# Reshaping a minibinder's interface with asparagine synthase

The starting design is an 82-residue minibinder that lays its first helix across a largely helical surface of asparagine synthase from Micrococcales. No binding was measured, and every structure and effect described here is a computational prediction.

Target sequence (possibly one domain of the enzyme): MTRQPRRSEMVADATIVSLAAVRQAAKNLMLVRALRDDRGFDEDWYADAVRREFELLATQAETDAERLEKARQKAHGRRGRAITADDYHAVDTRRLKRRIRVLEELAEELRRLAADEEAVRGVIAEARLRALDEITQAAASVPGAGRTKPLSGIARSRALQTLREELEDYLDD

Starting binder: NKKILYILLKKNLTEFLNLKPGPRRIVLGDDDDDYIRPKKIAEQIKKKIKKAGDDGNFEEFVKSLPENQRKVAEEFLSKINR

In silico complex, binder last:
Amino acid sequence: MTRQPRRSEMVADATIVSLAAVRQAAKNLMLVRALRDDRGFDEDWYADAVRREFELLATQAETDAERLEKARQKAHGRRGRAITADDYHAVDTRRLKRRIRVLEELAEELRRLAADEEAVRGVIAEARLRALDEITQAAASVPGAGRTKPLSGIARSRALQTLREELEDYLDD
Amino acid sequence: NKKILYILLKKNLTEFLNLKPGPRRIVLGDDDDDYIRPKKIAEQIKKKIKKAGDDGNFEEFVKSLPENQRKVAEEFLSKINR
């Protein structure tokens, strides 16, 4: 393999990382809604949030592409000192052009995902599983929080199991 | 639930900071100024997360941050308070 990944590989890798960021955002909304706001699961509300997060990342990619295009134009329009053939600024221009194209393709892919109902639902499903896991792990790591009767420890465990079942029911349906 | 939420929000702020440069790092590389400067701020916040105990209030933690760090953490807050 060469030292430079292909453009399609860069877009794919950047998309994977973007998906992780979108899932993390959805997971956090679920944690807050469950633990602070005491609200039920509303898939349509989360779907809107997920679509908006994809669009935000697409806009950021476009902003980065615009910044690199300005840098590319500045490199072409250099004034003053002439630079010999094969100098480094010609390599920088090609590098910038490639990166601009990757960012443009990334933005296109992220907007396609925002419009893809199955992709949006898949993000919500995985975020829900991760939220449940984190609540379970955090509850297990806080022994005797609030130091109550032994029965309250059992009630706490039942409450967490009930929450887990509600989250799992939504995922299975 | 307040203590569990505080622990989880600190953990998830750390994950947010780790993911924030994500696609930009892949495309722009490690030497881009728009990547390097946010990374330095993120590392400062993560150090303070490690020093914070498990007892506390997440909004007070964010409020205690210096302005540049606070602005980044407030971005996270705005996403969770939709």

Near the beginning of helix 1, binder L5 and L8 rest on a hydrophobic patch that includes target L31, V32, L35 and I135. Midway along, binder N12 hydrogen-bonds to target Q24, K27 and E134. At the far end, binder I26 and V27 reach target A14, V17, V102 and L103. Helix 4 adds contacts around target N28 and V32.

Each step makes one replacement in the incumbent, the best design so far, and is judged against it.

## The chain ends and the acidic loop

The first step is K3R, near the start of helix 1, and computed binding stays about the same. The lysine only grazes target V142, whereas the arginine packs against it. Both side chains are long and positive, and the closer contact brings no clear benefit, so K3 stays.

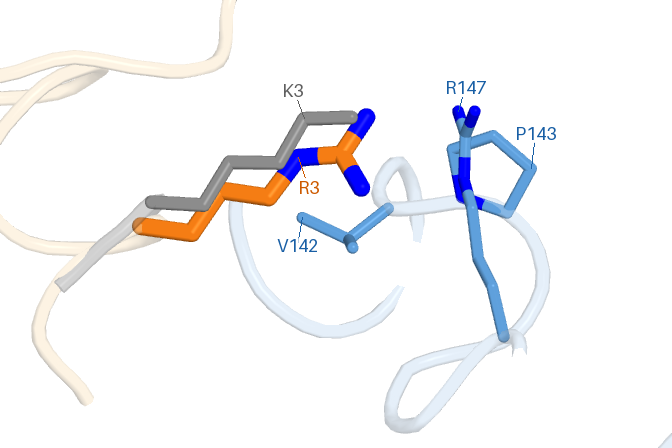
K3R beside target V142, P143 and R147, with the old side chain in gray, the new one in orange and target residues in blue. In every panel, a dashed line is a polar contact in that particular model; the text counts only contacts that most of the models share.

With R82D, at the binder's C-terminus, computed binding goes down sharply. The arginine lies against target L29, W45, A49 and R52, despite sharing a charge with R52. Aspartate makes no lasting contact, and the binder shifts, losing the salt bridge from its K79 to target E53 and the backbone hydrogen bond from its L28 to target R99. In this pose, arginine's long stem probably supplies packing that a short acid cannot. The replacement is dropped.

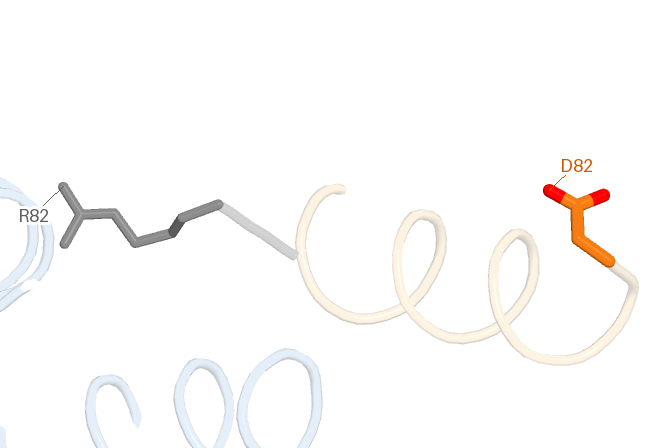
R82D, with the old binder overlaid on the new pose and no target residue near enough to draw.

D32E lengthens an acidic side chain in the loop after helix 1, and computed binding goes far down. The aspartate brushes target R67, while the glutamate brushes R95 and R99 in a shifted pose. Binder Y35 gains contacts with target P5, M10 and D13, but binder K11 loses its salt bridge to E134, and R82 leaves L29 and W45. The slight contacts at position 32 do not explain so large a loss. The starting design remains the incumbent.

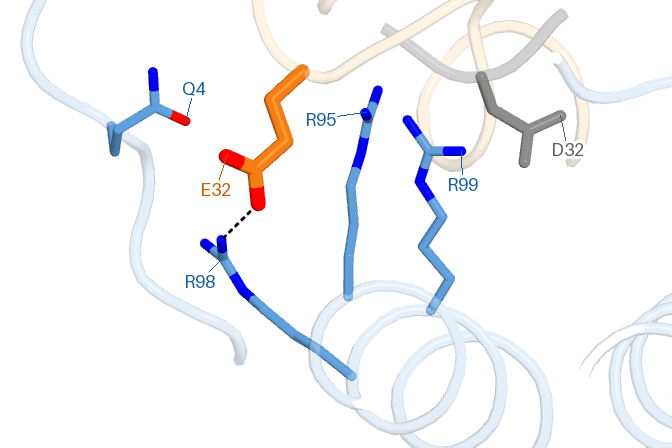
D32E near target R95, R98 and R99, with the old binder overlaid on the new pose.

## The middle and far end of helix 1

Next comes L19I, which sends computed binding steeply down. Leucine packs against target A20 and Q24, but with isoleucine the complex can no longer be modelled with confidence. The two residues are the same size, yet isoleucine branches closer to the backbone, which may suit neither the helix nor the surface it faces.

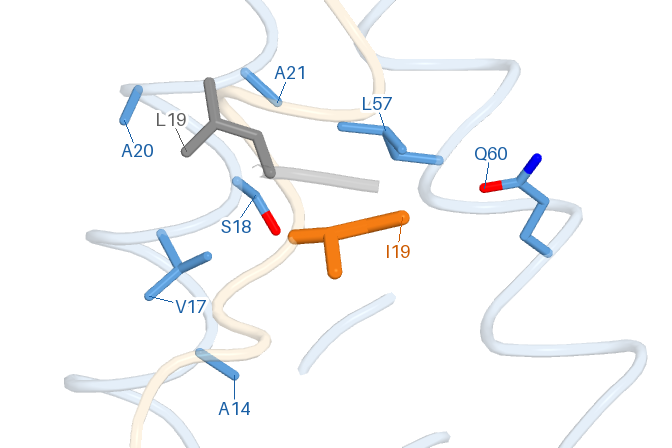
L19I overlaid on the earlier pose, among target residues including V17, A20 and A21.

Computed binding also goes far down with L19F. Again no reliable placement emerges to succeed leucine's contacts with target A20 and Q24. Since both an isomer and a larger aromatic residue fare badly, the position appears to need leucine's particular shape, beyond simple hydrophobicity. L19 is kept.

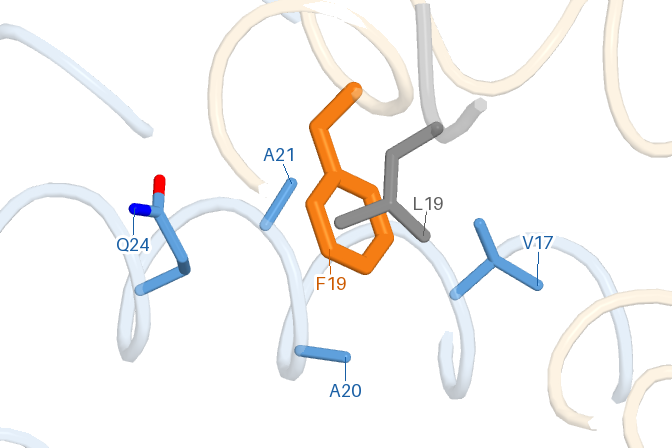
L19F beside target V17, A20, A21 and Q24.

One helical turn along, P23Y makes computed binding go up. Proline touches just A14 and V17 of the target. Tyrosine keeps A14, reaches Q60, A61, L103 and L106, and hydrogen-bonds to the backbone of Q60 and A61 and the side chains of Q60 and D64. This site mixes hydrophobic and polar groups, which plausibly suits a ring tipped with a hydroxyl. Removing proline may also steady the helix.

The pose adjusts as well. Binder R24 now packs on target Q60, and binder L28 and G29 engage R99, while binder L5 lets go of V32 and R36. The P23Y design becomes the incumbent.

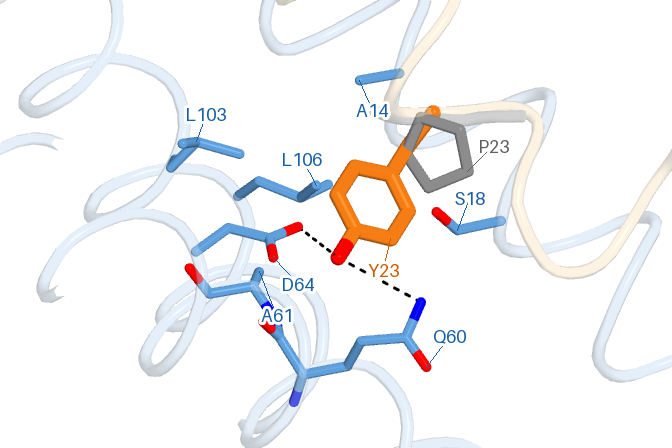
P23Y among target A14, Q60, A61, D64, L103 and L106.

## Helix 4 and the start of helix 1

In helix 4, F76L is tried, and computed binding goes up. Phenylalanine packs on target N28, whereas leucine contacts both N28 and V32, so the smaller, more flexible side chain seems to fit this surface better. Elsewhere, the backbone of binder K20 gains a hydrogen bond to target Q60, while the contact from binder L8 to A138 and the salt bridge from K11 to E134 are among those lost. The gain may therefore reflect resettling beyond position 76. The incumbent now carries P23Y and F76L.

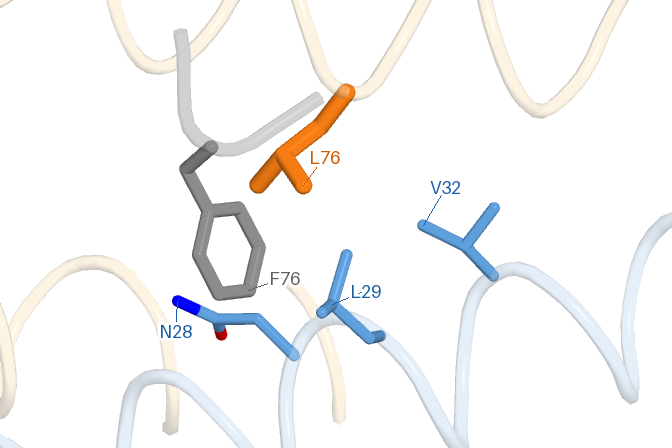
F76L beside target N28, L29 and V32, with the old binder overlaid on the new pose.

I4L, early in helix 1, leaves computed binding essentially level. Isoleucine skims target A138 and leucine packs against it. As at neighboring position 3, a closer touch at this edge of the interface seems to count for little, and the replacement is not kept.

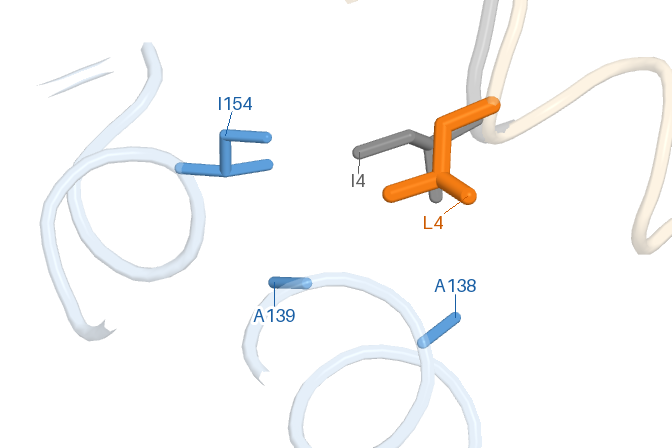
I4L near target A138, A139 and I154.

## Around target D13 and V17

After G22K, in helix 1, computed binding goes down by a wide margin. Glycine lies in light contact with target V17, and the lysine variant has no dependable pose. A likely explanation is that the two backbones pass too closely here to accommodate a long, charged side chain. Glycine stays.

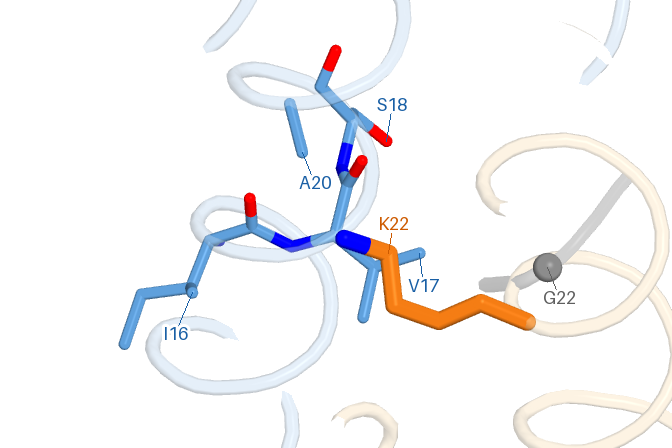
G22K overlaid on the earlier pose, next to target I16, V17, S18 and A20.

R37E reverses a charge in the loop before helix 2, and computed binding goes a long way down. Arginine forms a salt bridge with target D13, while the glutamate variant cannot be placed confidently. Turning that attraction into a repulsion between two acids would account for the result. The incumbent keeps R37.

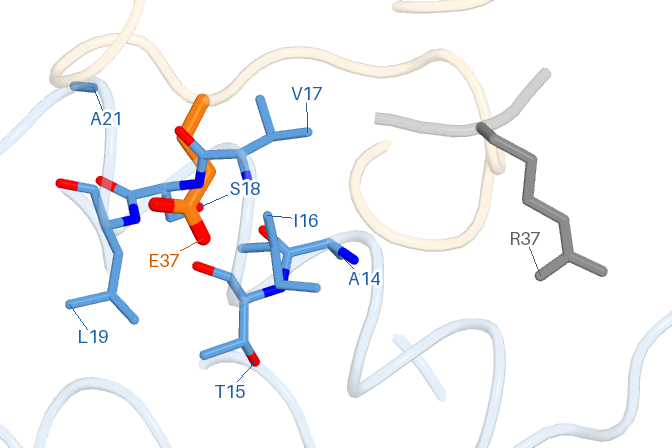
R37E overlaid on the earlier pose, near target A14, I16, V17 and S18.

## The rim of the interface

R82L returns to the C-terminus, with no real change in computed binding. In the incumbent's pose, the arginine no longer has its original packing and merely sits near the like-charged target R36. Leucine removes that charge and only brushes R36. This is probably why R82 can be exchanged here although R82D is costly in the starting design, but the new side chains differ too. R82 is retained.

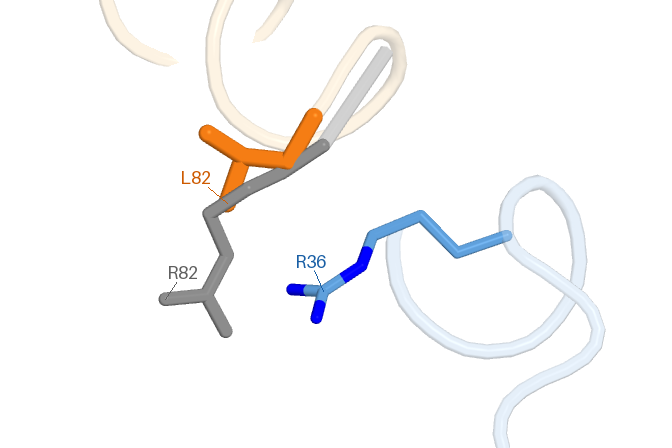
R82L beside target R36.

Computed binding holds steady with T14V, in helix 1. Neither threonine nor the similarly shaped valine keeps contact with the target, so trading a hydroxyl for a methyl group has little to act on. The incumbent is unchanged.

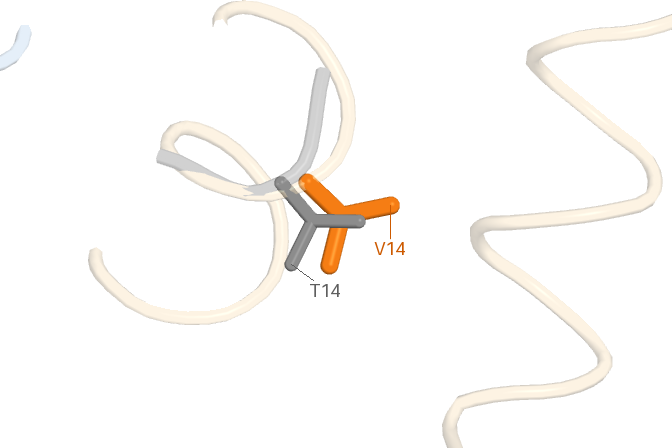
T14V, with no target residue close enough to draw.

D32N, in the acidic loop, also makes little difference to computed binding. Neither residue has a persistent partner on the target, and the charge appears dispensable in this pose. The contrast with D32E could come from glutamate's extra length or from the different incumbent, and the contacts cannot tell these apart. D32 stays.

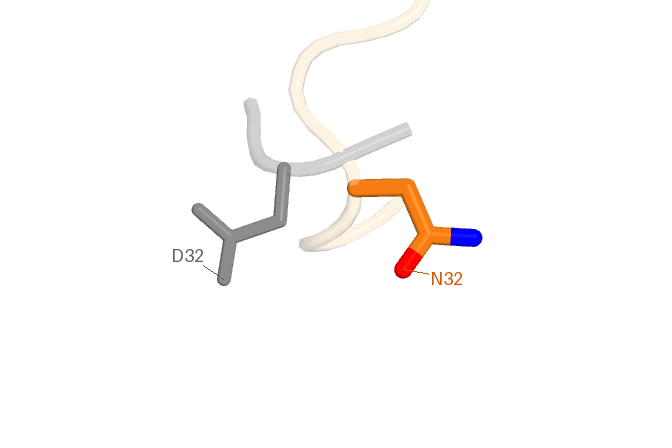
D32N, shown without any target residue in range.

## The contact face of helix 1

G22A adds a methyl group, and computed binding is about the same as before. Alanine touches target V17 as lightly as glycine does. Together with G22K, this suggests room for a very small side chain but no reward for adding one. The replacement is set aside.

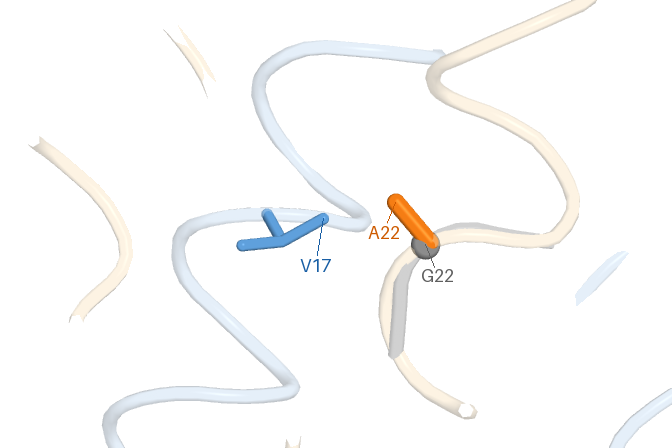
G22A next to target V17.

With Y6I, computed binding goes down. Tyrosine packs on target L35, a contact that isoleucine does not maintain, presumably because it is too short. Binder L8 regains target A138, but that does not make up the difference, so Y6 remains.

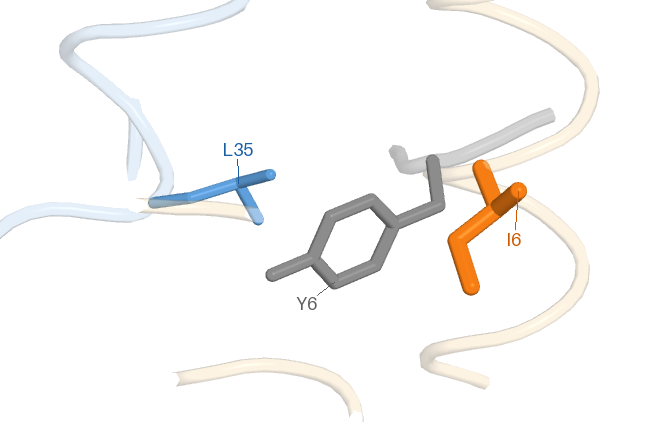
Y6I near target L35.

The charge reversal R24E drives computed binding far down. Arginine packs on target Q60 and forms a salt bridge with D64. Glutamate holds neither and is probably repelled by D64. The losses spread, as binder K20 and Y23 each give up a hydrogen bond to Q60 and binder K2 leaves target L35. R24 may thus help hold its neighbors in place, and it is kept.

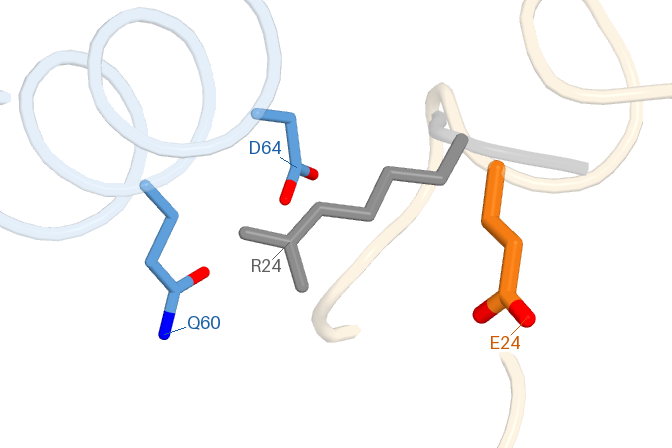
R24E beside target Q60 and D64.

For V27L, at the end of helix 1, computed binding is roughly unchanged. Valine packs on target R99, V102 and L103, and its backbone hydrogen-bonds to R99. Leucine keeps V102 and L103 and extends to M10, A14 and L106, but loses R99. Binder G29 gains a backbone hydrogen bond to target R95. The gains and losses appear to cancel, and valine stays.

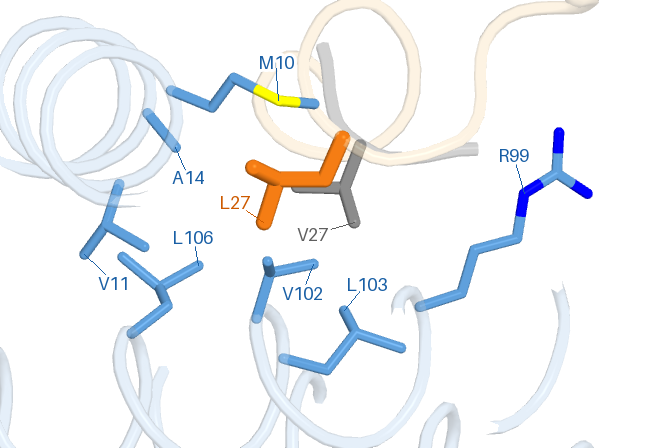
V27L among target M10, A14, R99, V102, L103 and L106.

## What the target asks of a binder

The best design overall carries P23Y and F76L. Its computed binding is far above that of the starting design, and its interface is predicted with confidence.

Final binder: NKKILYILLKKNLTEFLNLKPGYRRIVLGDDDDDYIRPKKIAEQIKKKIKKAGDDGNFEEFVKSLPENQRKVAEELLSKINR

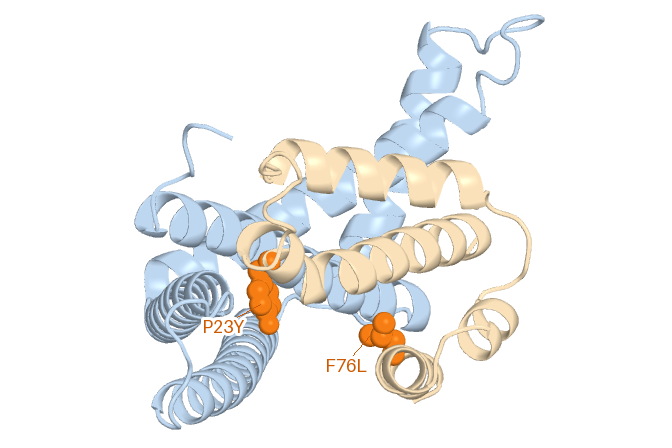
The whole final complex, with the target in pale blue, the binder in pale orange and the side chains that differ from the start as orange spheres.

The predictions favor a long helix anchored at both ends. At one end, binder L5, Y6, L8 and L9 cover the hydrophobic patch around target L31, L35 and I135, with tyrosine preferred to isoleucine at position 6. Beside them, leucine is preferred to phenylalanine at binder position 76, against target N28 and V32. At the other end, tyrosine at binder position 23 combines packing on target L103 and L106 with hydrogen bonds around Q60 and D64, and position 27 accepts valine or leucine.

Between these anchors, the models favor leucine at binder position 19 and glycine or alanine at 22. Binder N12 also hydrogen-bonds to target Q24, K27 and N28, though its importance is untested. Arginines at binder positions 24 and 37 complement target D64 and D13.

The predictions argue against acids at 24 or 37, isoleucine or phenylalanine at 19, and lysine at 22. They also disfavor glutamate at 32 and aspartate at 82, at least in the starting design. Conservative replacements at peripheral binder positions 3, 4 and 14 are tolerated but bring no computed gain.